Student: Here is the target, H-type thioredoxin from Morella rubra: MGVIVVSTEKAWKEQLQRAKSAKTPTLVEFFCHSWGSASSDAVPVVAELASKYADATFLKVNLDVDVLMAVAEEWAVTATPSFFFLKEGNIVAKVAGSEATKLREAADKHLLVPGISRRYNVIRSHN

And here is the starting design, a 68-residue minibinder: SREEELEKAFKKLYEKAAKKQGKSVEEIEEEHADPAQKIFDKFKEAMSKGEDGAFPYELQKEFKRLIQ

Structure prediction before any mutation:
């Protein structure tokens, strides 16, 4: 649960606007499916983070889709996978590559949603 | 290995381009052999000096443009 694969320009615009309006912390991964073996090392780490930060938005942007290449150029993507952390539509951090320690550290810093819902979920799991 | 992963990715992309163009894989590989080797060598150099788990996007685009 939690990871949305973006394969159209429409979905890209909708997901960004939704996350901005809801003010949810967001992780955007840019990947190339055609070069997938290098990107596949990130899959387990991203799944772990999506489970841990269930209130955050996780997007995967497929750069094999030509119209989405323009987004990668706008965001100055230099390597795949690349990960961008957003708050209220603003990029607050970037991580290039699939190194798990760097990803976990950035996620712990930027994906934590302060508020009652996180603590409430922990209490409910005991019940 | 990362070099073996790079070889597999090149082959997969050649196969895709060959189907699109109605050519054998061997034909499209021969057609682009010299410039493809230069891109391959650039990949190896970038990957030996770059961050772990990162695959240079500009070189990915360069190869894709070459074989289209």
């Amino acid at each position: 649960m939690g990871v949305i694969v973006v394969s159209t320009e429409k979905a890209w615009k909708e997901q960004l606007q939704r996350a901005k309006s809801a003010k949810t912390p967001t992780l955007v991964e840019f990947f190339c499916h055609s070069w997938g073996s290098a990107s596949s090392d990130a899959v387990p780490v991203v799944a772990e983070l999506a489970s841990k930060y269930a209130d955050a938005t996780f997007l995967k942007v497929n750069l094999d889709v030509d119209v989405l290449m323009a987004v990668a150029e706008e965001w100055a993507v230099t390597a795949t996978p690349s990960f961008f952390f957003l708050k209220e539509g603003n990029i607050v951090a970037k991580v290039a590559g699939s190194e798990a320690t760097k990803l976990r550290e950035a996620a712990d810093k930027h994906l934590l949603v302060p508020g009652i819902s996180r603590r409430y979920n922990v209490i409910r799991s005991h019940n | 290995s990362r070099e073996e992963e790079l070889e597999k990715a090149f082959k997969k992309l050649y196969e895709k381009a060959a189907k699109k163009q109605g050519k054998s894989v061997e034909e499209i590989e021969e057609e682009h052999a010299d410039p493809a080797q230069k891109i391959f060598d650039k990949f190896k150099e970038a990957m030996s000096k770059g961050e772990d788990g990162a695959f240079p996007y500009e070189l990915q685009k360069e190869f894709k443009r070459l074989i289209q």

Where do the two meet?

Tutor: All the structures and outcomes we discuss are computed, and none is measured. The site consists largely of target loops, around C32 to S37, V77 to P81 and G97 to E99, bordered by helical residues such as M69 and E73.

At the start, binder A9, F10, L13, F43, F55, Q60 and F63 gather around target W35. Binder F55 and Y57 make backbone-to-backbone hydrogen bonds with target T80 and T78, respectively, and binder Q60 also hydrogen-bonds to T80. Each variant is built on the best binder so far, the parent sequence.

Student: What does the substitution R2K do?

Tutor: Binder R2 sits in helix 1 and has no lasting contact with the target. R2K is predicted to weaken binding, and the variant cannot be placed on the target with confidence. Both side chains are positive, and the contacts offer no explanation.

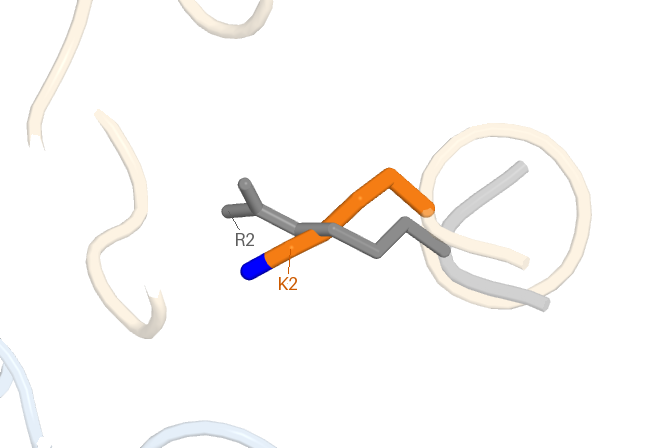
R2K, with no target residue near enough to draw; close-ups show the old side chain in gray, the new one in orange and any target residues in blue. The close-ups each come from a single predicted structure, whose polar contacts are dashed; the text follows the consensus of the predictions, so the two can differ.

Student: What about L6N+A54L?

Tutor: Binder L6, in helix 1, grazes target W35, while A54, in the loop before helix 3, lightly brushes target A79, T80 and G97. The pair is disfavored by the calculation, and no reliable pose emerges. Asparagine may suit the helix poorly, or leucine may crowd the target loops, but the two effects cannot be separated.

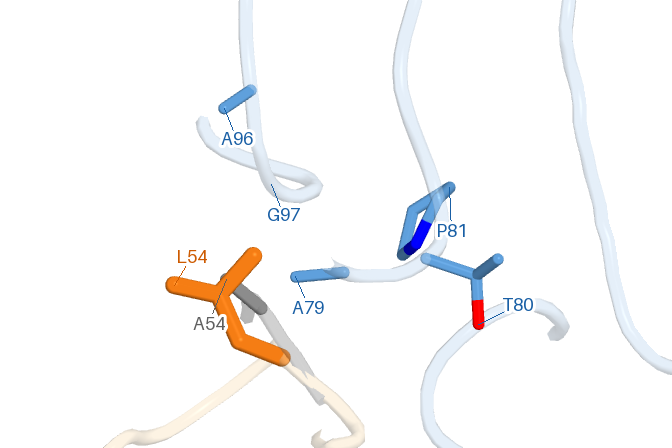
A54L with target A79, T80, P81, A96 and G97.

Student: How does E5D+K61R fare?

Tutor: Binder E5, in helix 1, rests against target S37. Binder K61, in helix 3, lies against target M69 and forms a salt bridge with E73. The modelled interaction gets weaker, and the binder's placement becomes uncertain. Both charges are preserved, so reach or shape may matter at one or both positions.

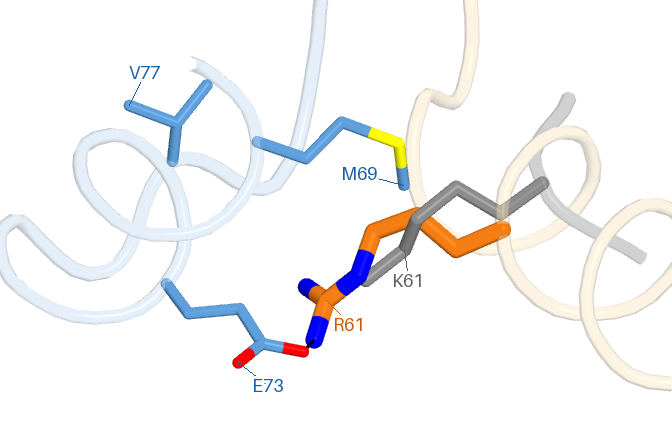
K61R with target M69, E73 and V77.

Student: And reversing a charge with K11E?

Tutor: Binder K11, in helix 1, makes no consistent contact with the target. Predicted binding is essentially unchanged. Glutamate does not engage the target either, which probably explains why both charges are tolerated. The starting design remains the parent sequence.

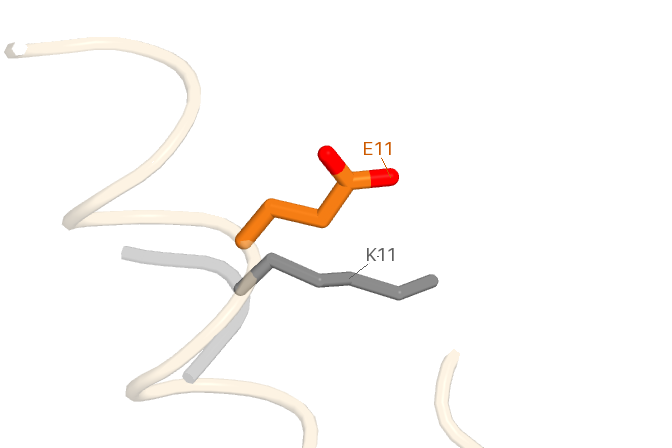
K11E, with no target residue close enough to show.

Student: What happens with H32F?

Tutor: Binder H32 lies in helix 2, without a regular partner on the target. H32F is predicted to strengthen binding and joins the parent sequence. Phenylalanine also stays out of the interface, although binder K64 gains a hydrogen bond to the backbone of target D64. Better packing within the binder is one possible cause, but no direct contact accounts for the gain.

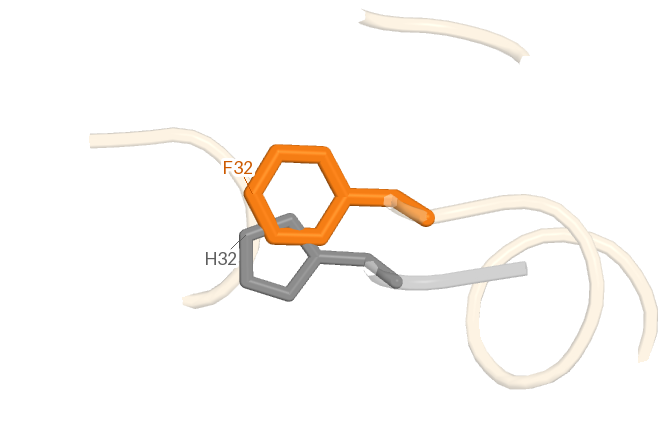
H32F, with no target residue within drawing range.

Student: What does D52H do to that parent sequence?

Tutor: Binder D52 is in the loop, where its backbone hydrogen-bonds to the backbone of target S98. The variant comes out far behind in the prediction, with no dependable bound arrangement. Histidine has the same backbone groups, so the side chain presumably matters indirectly. Aspartate often stabilizes turns and may hold this loop in shape.

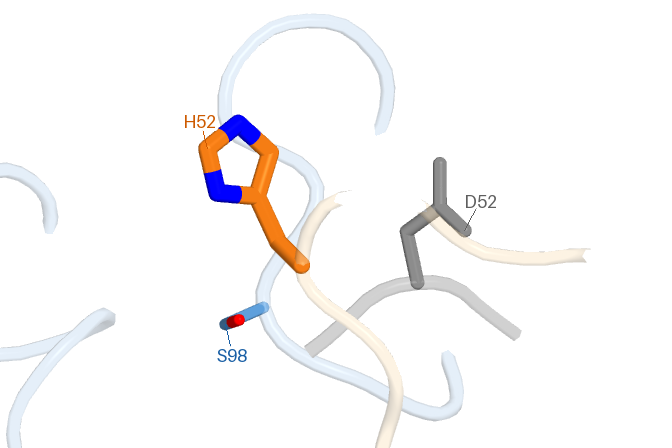
D52H with target S98.

Student: How about Q60M?

Tutor: Binder Q60, in helix 3, leans on target W35 and hydrogen-bonds to target T80. The substitution is predicted to weaken binding. Methionine keeps the W35 contact but loses the hydrogen bond. Binder F10 and F43 also come away from W35, and binder L13 from target S34. New contacts, including binder Y57 with W35 and binder E5 with target G36, apparently do not compensate. The glutamine amide may help align the surrounding interface.

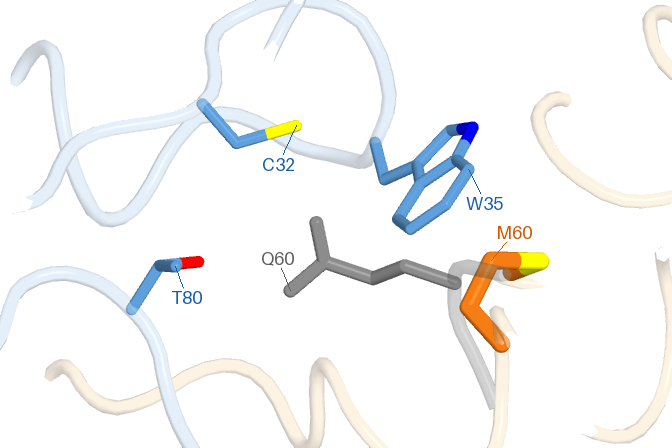
Q60M with target C32, W35 and T80.

Student: And the combination F55H+Q60M?

Tutor: Binder F55, in the loop, touches target W35 and A38 and pairs its backbone with that of T80, while Q60 again starts with its W35 and T80 contacts. The modelled interaction gets much weaker, and the complex has no trustworthy pose. Q60M alone costs less on the same parent sequence, so F55H appears to add to the loss. A smaller, more polar ring may cover the tryptophan less well.

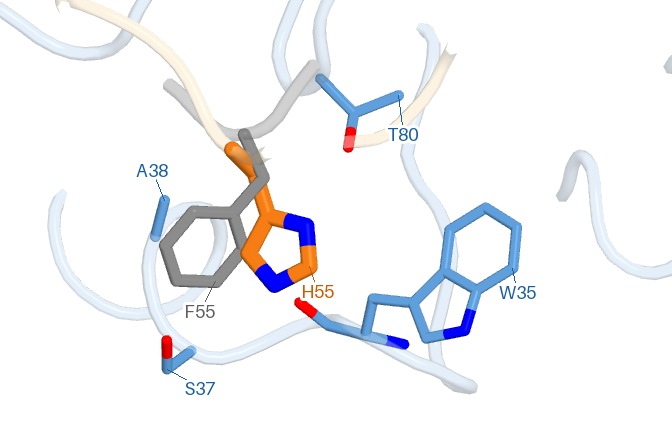
F55H with target W35, S37, A38 and T80.

Student: What does the calculation make of G53V?

Tutor: Binder G53, also in the loop, hydrogen-bonds through its backbone to target S98. G53V is strongly disfavored by the calculation, leaving the binder without a well-defined position. Glycine can adopt backbone angles that are difficult for a branched residue, so valine may distort the turn or simply lack room.

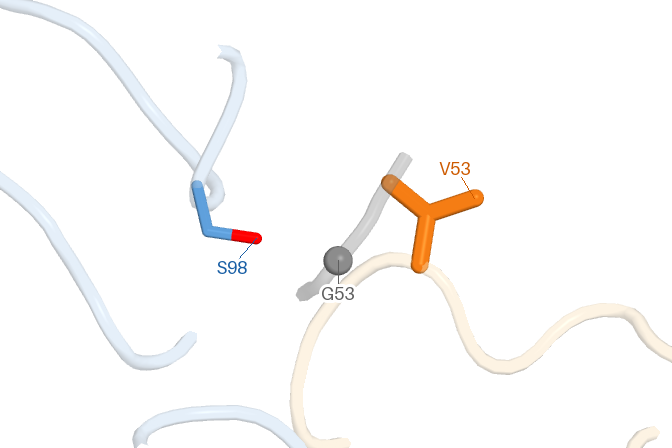
G53V with target S98.

Student: What about L13E?

Tutor: Binder L13, in helix 1, sits against target S34 and W35. The variant comes out ahead in the prediction, so the parent sequence now carries L13E+H32F. Glutamate retains both contacts and adds a hydrogen bond to S34. Nearby, binder K12 reaches S34 and binder K16 forms a salt bridge with target D64, while binder F55 loses target A38 and binder K64 loses its bond to D64.

Glutamate plausibly suits this spot because its methylene groups can lie against tryptophan while its carboxylate accepts a hydrogen bond from serine.

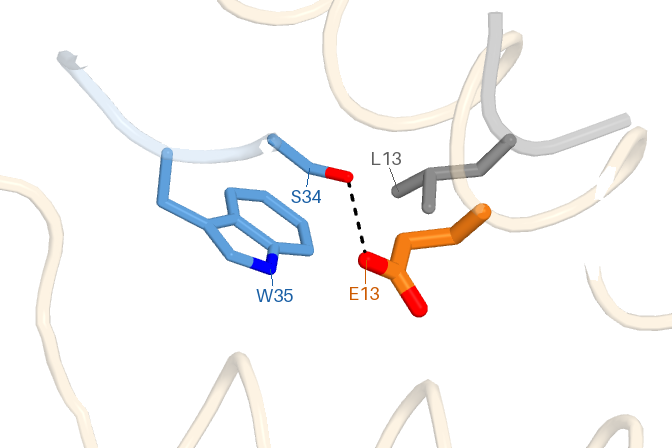
L13E with target S34 and W35.

Student: With binder E13 in place, what does Q60M do?

Tutor: Here binder Q60 contacts target W35 and hydrogen-bonds to both W35 and T80. The substitution is predicted to weaken binding greatly. Methionine still touches W35 but makes neither bond, and binder K12 and E13 lose their hold on target S34. The binder loop gains backbone hydrogen bonds with target S98 and E99. The penalty may be larger this time because more polar contacts depend on the glutamine.

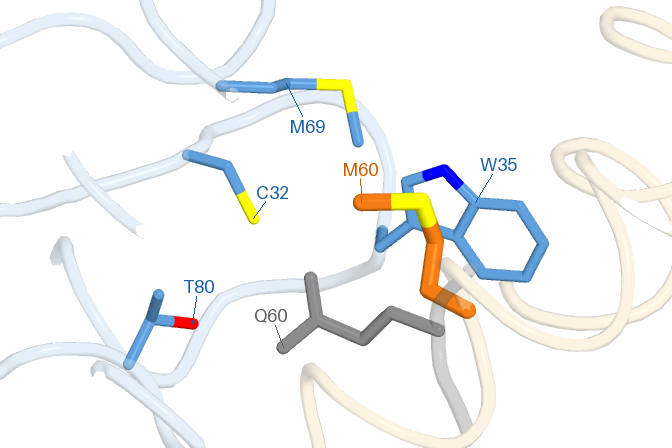
Q60M with target C32, W35, M69 and T80.

Student: How does P56E+K64R turn out?

Tutor: Binder P56, in the loop, only skims target T78 and A79, and binder K64, in helix 3, now has just a glancing contact with target M69. The pair falls far behind in the prediction, and no convincing docked structure results. Proline may stiffen the backbone between binder F55 and Y57, both of which hydrogen-bond to the target, but the bulkier arginine could also be responsible.

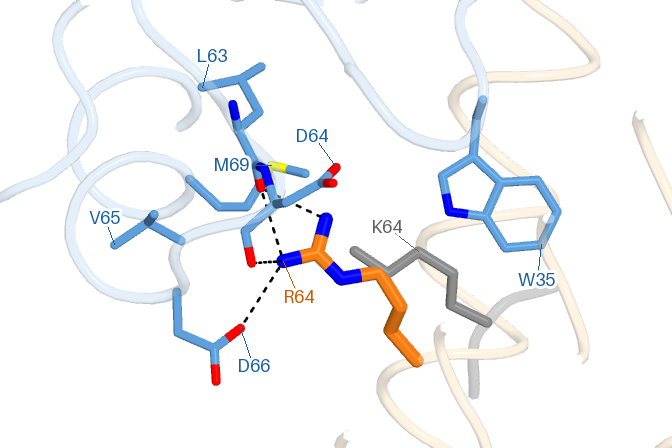
K64R with target W35, L63, D64, V65, D66 and M69.

Student: And I67V?

Tutor: Binder I67, near the end of helix 3, has no persistent target contact. The modelled interaction gets weaker. Valine makes no such contact either, but the salt bridge between binder K61 and target E73 disappears. Shortening the side chain might alter how helix 3 sits within the binder.

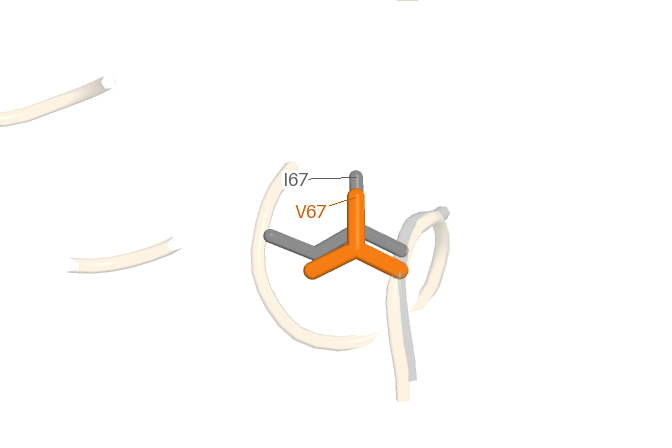
I67V, with no target residue near enough to appear.

Student: What happens with R2K+Q37K?

Tutor: Neither binder R2, in helix 1, nor binder Q37, in helix 2, steadily engages the target. The pair is favored by the calculation, and both substitutions enter the parent sequence. Neither lysine finds a target partner, and binder Y57 loses its contact with target A79, so the contacts do not explain the gain. R2K alone is disfavored in the starting design, but that is a different background, and neither substitution can take the credit here.

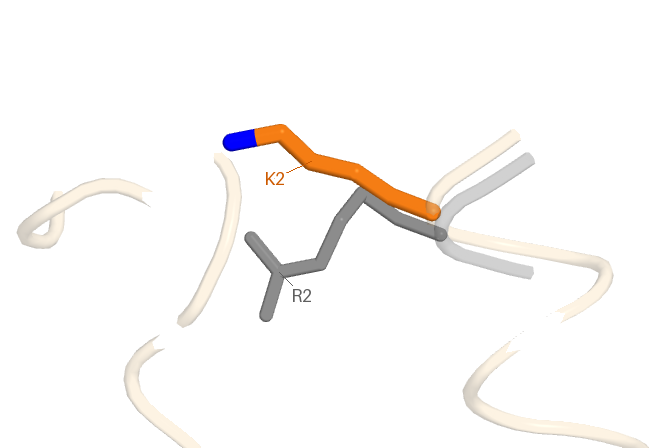
R2K, with no target residue close enough to draw.

Student: What does Q60V do?

Tutor: In this parent sequence, binder Q60 lies against target W35 and hydrogen-bonds to T80. Q60V is predicted to weaken binding. Valine keeps only the W35 contact, and binder K12 and E13 separate from target S34. There are gains elsewhere, including binder L6 against W35 and a salt bridge from binder K16 to target D66. As with methionine, nonpolar contact seems unable to replace the amide's hydrogen bond.

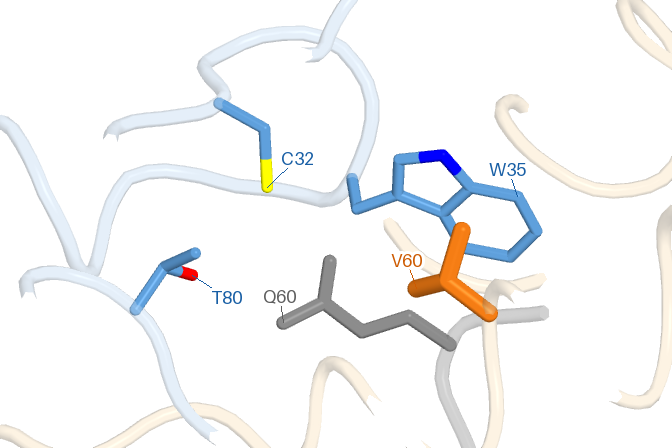
Q60V with target C32, W35 and T80.

Student: And Q60Y?

Tutor: This replaces the same binder glutamine, between target W35 and T80. The modelled interaction gets much weaker, and the pose is too uncertain to assign contacts. Tyrosine can hydrogen-bond, but its hydroxyl sits at the end of a large, rigid ring. Taken with methionine and valine, this suggests that the position needs a polar group with suitable size and reach.

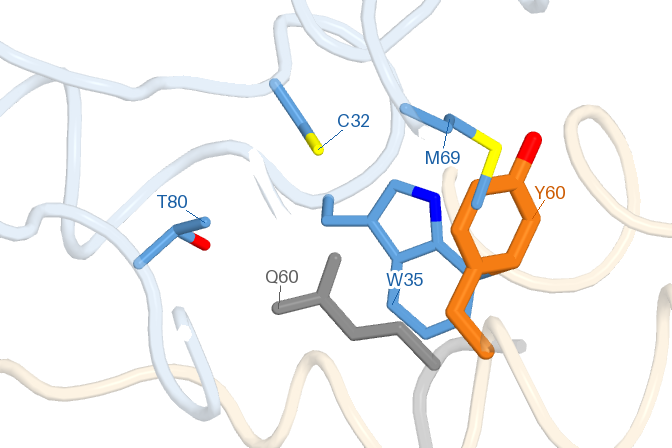
Q60Y with target C32, W35, M69 and T80.

Student: How does E13K fare?

Tutor: Binder E13 touches target S34 and W35 and hydrogen-bonds to S34. E13K is heavily disfavored by the calculation, with no secure placement on the target. Lysine's charged tip cannot accept a hydrogen bond, and it adds positive charge beside binder K12 and K16. Since leucine supports a bound pose without that bond, the charge may be part of the problem.

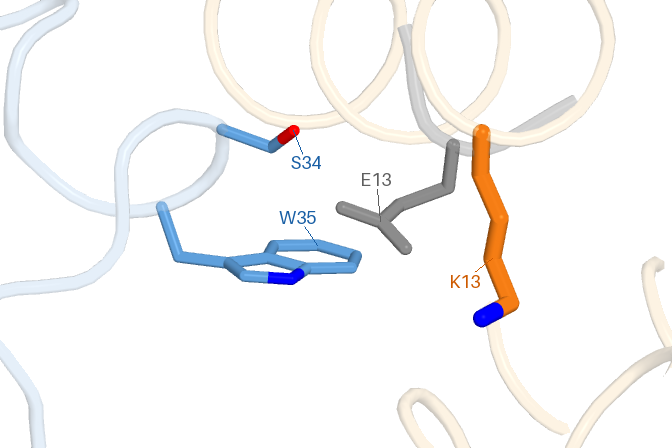
E13K, laid onto the parent sequence's pose, with target S34 and W35.

Student: Which design comes out best overall?

Tutor: The one carrying R2K+L13E+H32F+Q37K. It is far ahead of the start in the prediction, and its interface is modelled with confidence. Its sequence is: SKEEELEKAFKKEYEKAAKKQGKSVEEIEEEFADPAKKIFDKFKEAMSKGEDGAFPYELQKEFKRLIQ

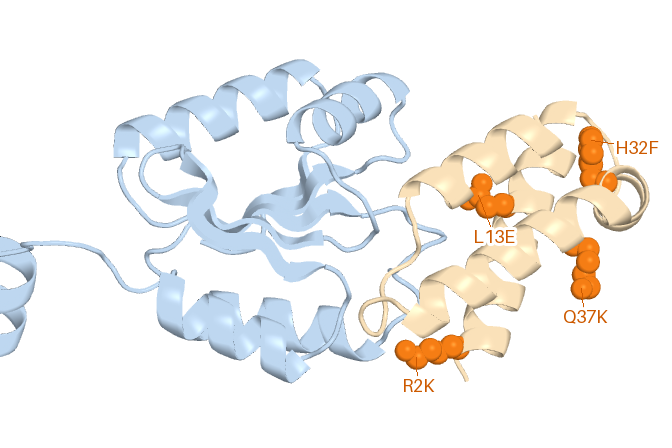
The whole final complex, with the target in pale blue, the binder in pale orange and the side chains that differ from the start as orange spheres.

Student: So what does this target want from a binder?

Tutor: The predictions favor a largely aromatic cradle for target W35, formed by binder A9, F10, F43, F55 and F63, with well-placed polar groups beside it. Glutamate at binder position 13 reaches target S34, and glutamine at 60 reaches target T80, while both also touch the tryptophan.

They also favor keeping the binder loop and the start of helix 3 intact. There, binder D52, F55 and Y57 pair their backbones with target S98, T80 and T78, respectively. The Y57 contacts extend to target L63 and A72, binder K61 lies against target M69, and binder E51 forms a salt bridge with target K102. Away from the interface, they favor binder F32 and the K2 and K37 pair, for unclear reasons.

The predictions argue against nonpolar or bulky replacements at binder position 60, lysine at 13, histidine at 52 and probably at 55, and valine in place of the glycine at 53. Even conservative substitutions outside the interface, such as I67V, can weaken predicted binding.